The surface this nanobody covers is built mainly from β-strands and an adjoining loop, with charged side chains set among hydrophobic ones. It belongs to a PilZ domain-containing protein from Acidobacteriota.

The target sequence is MPVKASWIDEESGKKVNVLGTTENIGESSALVNLEVLPPVGSEVKLRILEEEKTIIEVSTKVIRVERDPSKPLAALSVLVNLKKWKDVAMEAAQKWVTRHWQLNYEEEWVN

The starting nanobody, numbered sequentially along its chain, is EVQLVESGGGLVQAGGSLRLSCVASGITIEFLVLAWYRQPPGNERDWVATILITTPLYADSVKGRFTVSRDNAKNTLYLQMNSLEPEDTATYYCWDDDREIWGQGTLVTVSS

At the outset, the binder's CDR2 lies across the target's I8 and E43, while CDR1 and CDR3 meet the target's K15 and K45. All structures and changes in binding described here are computed, and none has been confirmed by measurement. Each mutant is made from the running best and compared with it.

One would expect the L32A+V33T mutant, in CDR1, to bind more tightly than the starting design. Position 32 only grazes the target's K45 with either side chain. Threonine at 33 keeps valine's shape and its packing against the target's K15, but adds a hydrogen bond to K45, on which the binder's L52 now also packs. That bond is a plausible cause, though the substitutions are not separated. Both are carried forward.

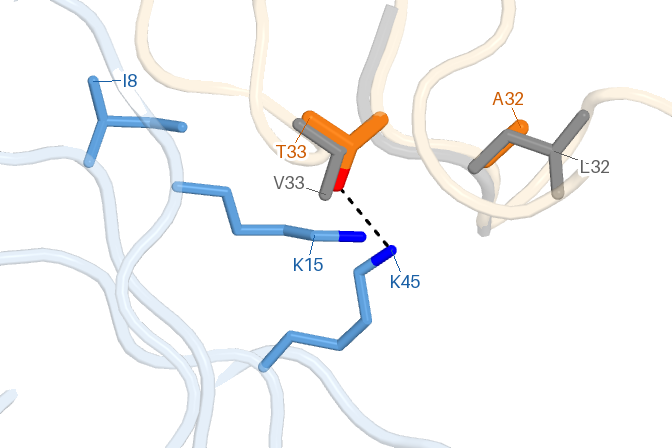
L32A+V33T near the target's I8, K15 and K45, with old side chains gray, new ones orange and target residues blue. These views use one predicted model apiece and draw its polar contacts as dashes; a bond that most other predictions lack is treated as absent in the text.

The binder bearing L52I+I53K, in CDR2, is predicted to underperform the running best badly. Before the change, L52 nestles among the target's W7, I8, E43, V44 and K45, and I53 rests on K45 and S59. The mutant has no reliable pose, so I cannot say whether the altered branching or the new charge is responsible.

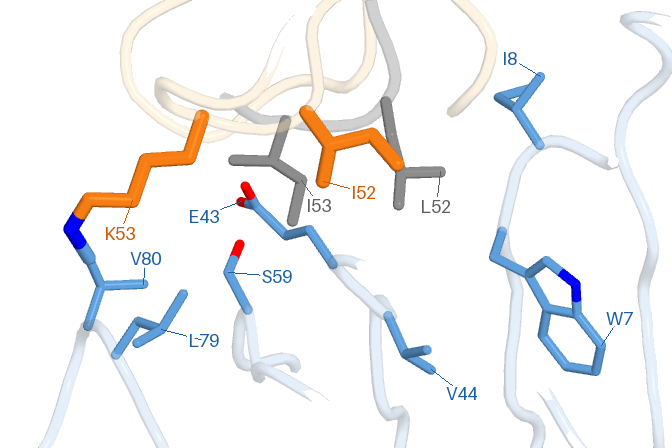
L52I+I53K with the target's W7, I8, E43, V44 and S59.

D98H, in CDR3, is probably a wash for binding. The aspartate's salt bridges to the target's K15, K45 and R47 go, and histidine finds no lasting partner. The pose shifts, costing the binder's F31 several contacts while I53 gains a backbone hydrogen bond to the target's E43. The contacts do not explain why so much loss is tolerated. D98 stays.

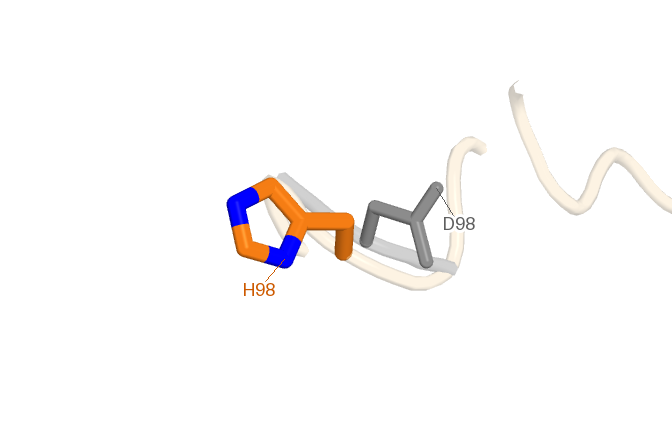
D98H, with the old binder laid onto the new pose and no target residue close enough to draw.

Predicted binding deteriorates sharply after I53F+T54K. These CDR2 substitutions put a ring where isoleucine meets the target's K45 and S59, and remove a hydroxyl that hydrogen-bonds to its E43. Crowding is conceivable, but no trustworthy pose emerges to show it.

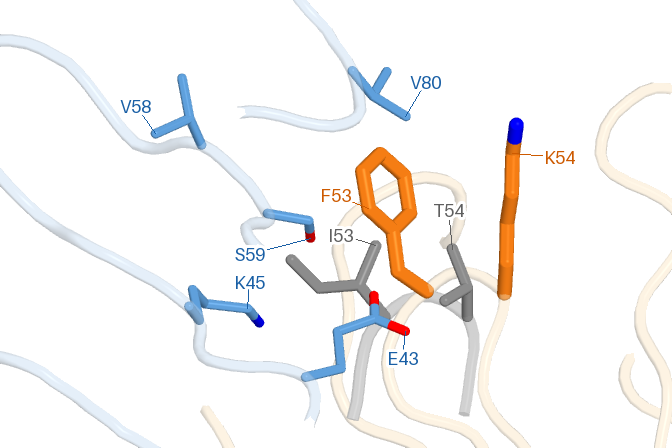
I53F+T54K with the target's E43, K45 and S59.

Given L57I, in CDR2, the mutant is expected to surpass the running best. Both isomers pack on the target's I8 and E10, and the binder's L52 now also reaches the target's S6. A β-branched side chain may seat this stretch better. This becomes the running best.

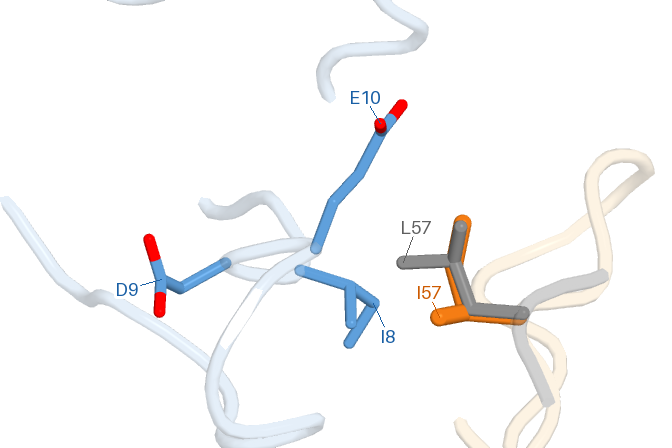
L57I beside the target's I8, D9 and E10.

The binder bearing F31N, in CDR1, is predicted to stick about as well as the running best. The ring's packing on the target's E57, V80 and N81 disappears, while the backbone hydrogen bond to K45 survives. I infer that the ring contributes little on balance. F31 is retained.

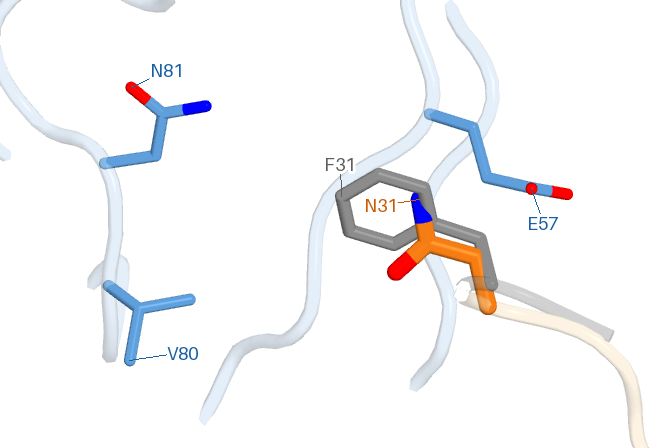
F31N with the target's E57, V80 and N81.

One would expect the D97E mutant to bind about as tightly as the running best. The longer CDR3 side chain trades a salt bridge with the target's K15 for simple packing against it. That ion pair seems dispensable, perhaps because water competes for both charges. D97 stays.

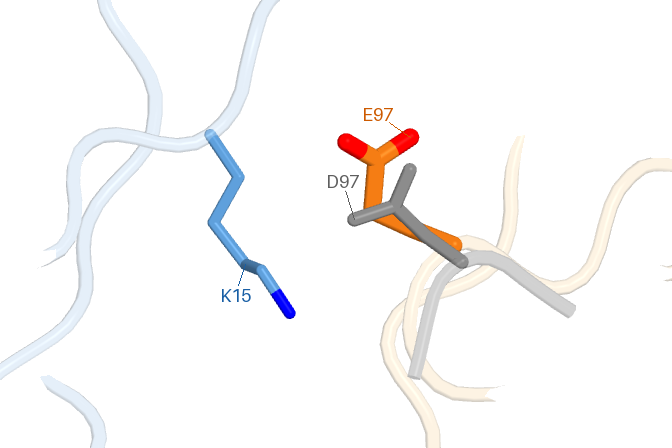
D97E beside the target's K15.

With T33D, the binder is predicted to perform far below the running best. Aspartate replaces threonine's hydrogen bond with salt bridges to the target's K15 and K45, which looks attractive. However, the binder's L52 loses its packing on the target's S6, V44 and K45, and a few new contacts elsewhere apparently fail to compensate. Stripping water from a carboxylate and unsettling L52 may cost more than the ion pairs return.

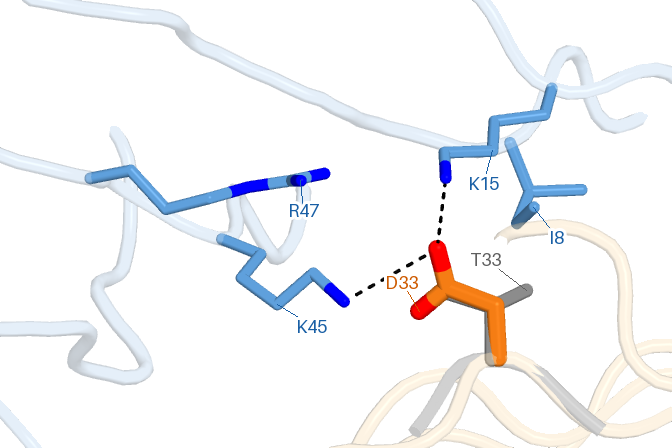
T33D among the target's I8, K15, K45 and R47.

I57V is a probable improvement in binding. Valine keeps the packing on the target's I8 and E10 with one carbon fewer, and the binder's framework W47 and CDR3 D97 pick up packing on the target's S12 and K15, respectively. The smaller branched residue may let the surfaces settle together. V57 is carried forward.

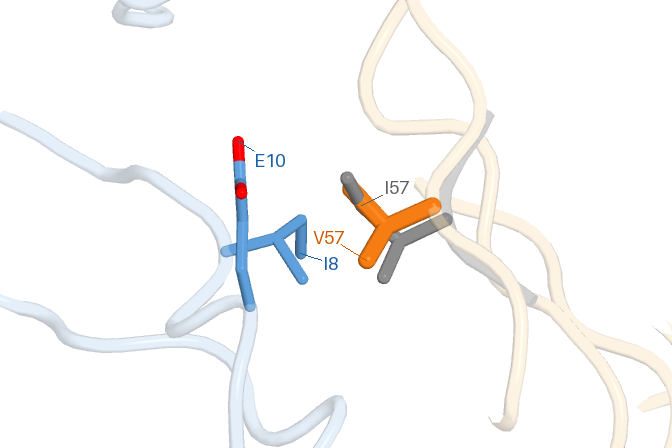
I57V against the target's I8 and E10.

After I53K+T54H, modelled binding falls steeply. Lysine brings a positive charge where isoleucine packs on the target's K45, and histidine replaces the threonine bonded to its E43. Repulsion is a reasonable guess, but the pose is too uncertain to assign blame.

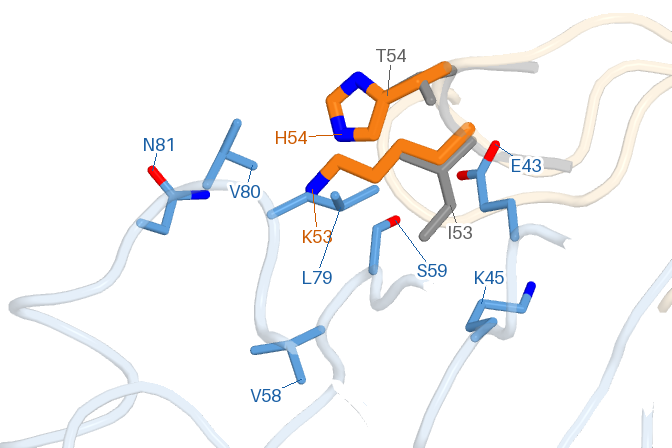
I53K+T54H with the target's E43, K45, S59 and V80.

Given T54S+V57A, the mutant is expected to fall short of the running best. Serine preserves the hydrogen bonds to the target's E43, whereas alanine leaves E10 and only brushes I8. The lost packing at 57 is the likelier cause, although neither substitution is tested alone.

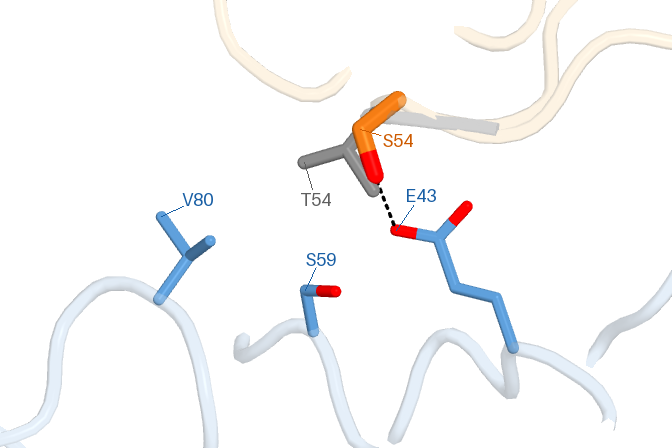
T54S with the target's E43, S59 and V80.

The binder bearing V57M should, by prediction, stick less well than the running best. Methionine touches the same target residues, I8 and E10, so the contacts offer no explanation. A long, flexible chain may be costly to order where a compact one suffices.

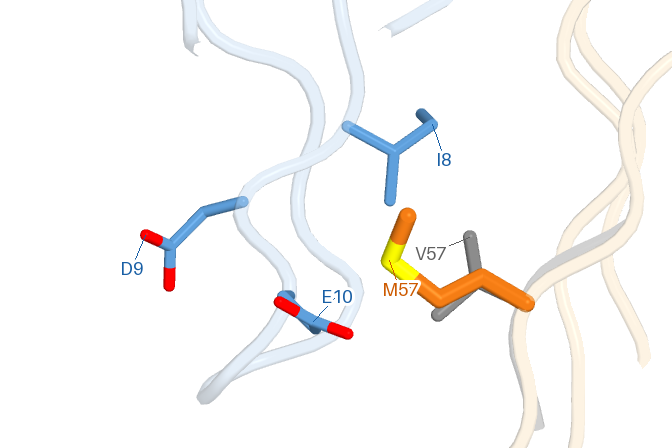
V57M beside the target's I8, D9 and E10.

One would expect the L52S+D98G mutant to bind far more weakly than the running best. It gives up leucine's broad packing on the target's S6 to I8 and E43 to K45, along with aspartate's salt bridges to K15 and K45, and no dependable pose results. Since histidine is tolerated at 98, I suspect position 52, though glycine could also loosen CDR3.

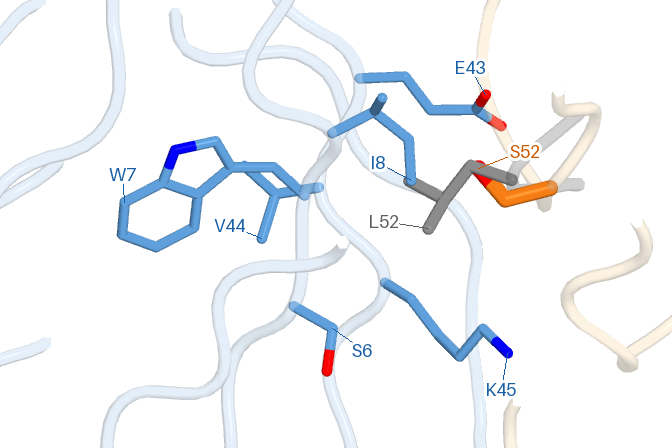
L52S laid onto the earlier design's pose, with the target's S6, W7, I8, E43, V44 and K45.

The T33Q binder is predicted to underperform the running best by a wide margin. Glutamine still packs on the target's K15 but loses the hydrogen bond to K45, and the binder's L52 slips off the target's W7. Taken with aspartate, this suggests that the site suits a short, neutral, β-branched residue that leaves L52 undisturbed.

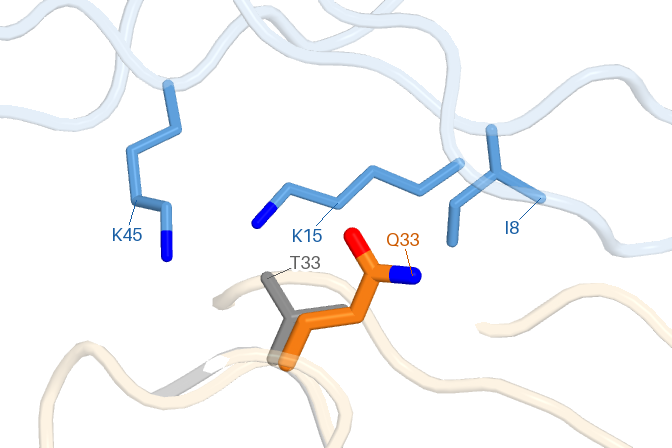
T33Q near the target's I8, K15 and K45.

L52G is probably a severe impairment to binding. In place of leucine's extensive packing, glycine makes only glancing contact with the target's E43. The binder's F31 also loses the target's E57 and N81, and its T33 loses K15. This single substitution argues that L52 anchors the surrounding interface.

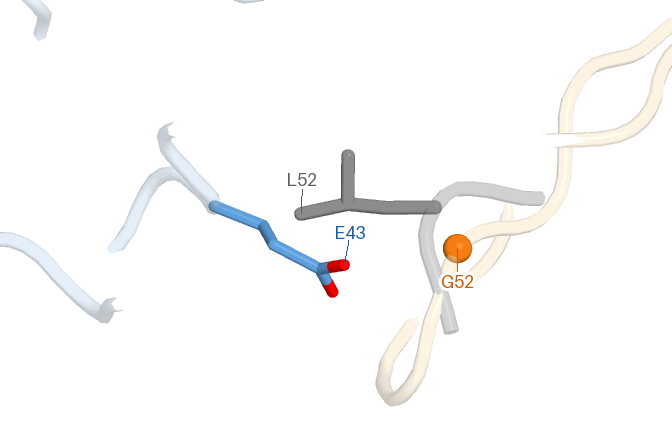
L52G near the target's E43, with the old binder laid onto the new pose.

Computed binding remains comparable after T50V+T54R, both in CDR2. Valine still packs on the target's I8 and exchanges a hydrogen bond to the G13 backbone for packing, while the binder's W47 gains a bond to the target's S12 backbone. Arginine loses threonine's side-chain bond to the target's E43 but keeps the backbone one and lies along E43, S59 and V80. Position 54 seems accommodating, unless the substitutions offset each other. Neither is kept.

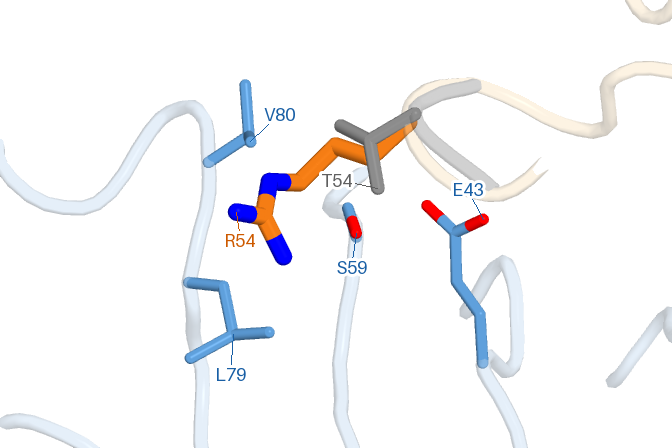
T54R with the target's E43, S59, L79 and V80.

Given I53L, the mutant is expected to fall far short of the running best. Leucine leaves the target's K45, keeps S59, and reaches E43, L79 and V80, adding a backbone hydrogen bond to E43. Meanwhile the binder's T33, T50 and L52 lose contacts with the target's K15, G13 and V44, respectively. Isoleucine's shape may hold CDR2 in register, which would also fit the poor predictions for every pair that replaces it.

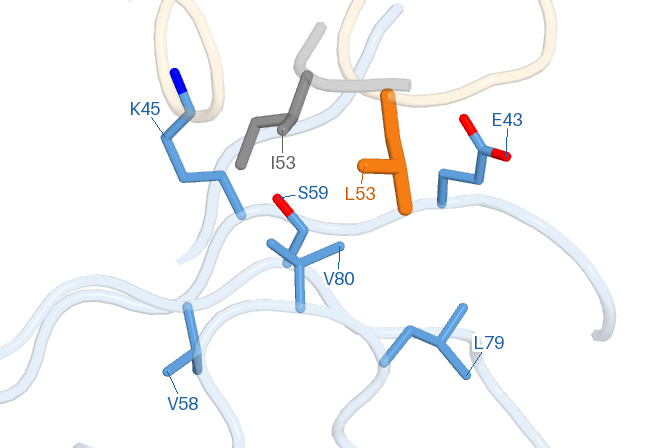
I53L among the target's E43, K45, S59, L79 and V80.

The overall best is therefore the starting nanobody with L32A+V33T+L57V. It is predicted to bind far better than the start, and its interface is modelled with confidence.

Its sequence is EVQLVESGGGLVQAGGSLRLSCVASGITIEFATLAWYRQPPGNERDWVATILITTPVYADSVKGRFTVSRDNAKNTLYLQMNSLEPEDTATYYCWDDDREIWGQGTLVTVSS

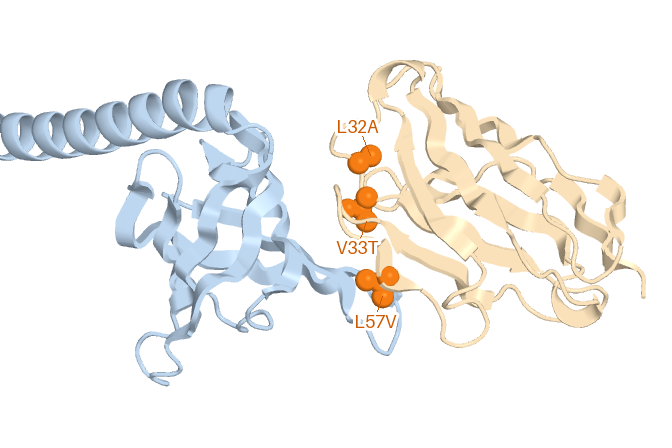
The final complex, with the target pale blue, the binder pale orange and side chains that differ from the start as orange spheres.

For this target, the predictions favor a close fit at three binder positions: leucine at 52, packed between the target's I8 and K45 strands; isoleucine at 53, against K45 and S59; and threonine at 33, touching K15 and hydrogen-bonding to K45. At 57 they favor a compact, β-branched hydrophobic residue against the target's I8 and E10, with valine ahead of isoleucine, leucine and methionine. The binder's backbone hydrogen bonds from 31 to the target's K45, and from 54 and 55 to E43, look worth preserving, although T55 is never varied. The side chains at 31, 97 and 98 appear more negotiable, as perhaps do those at 50 and 54. The predictions argue against shrinking 52, reshaping 53, or putting an acidic or long side chain at 33, even when doing so adds salt bridges.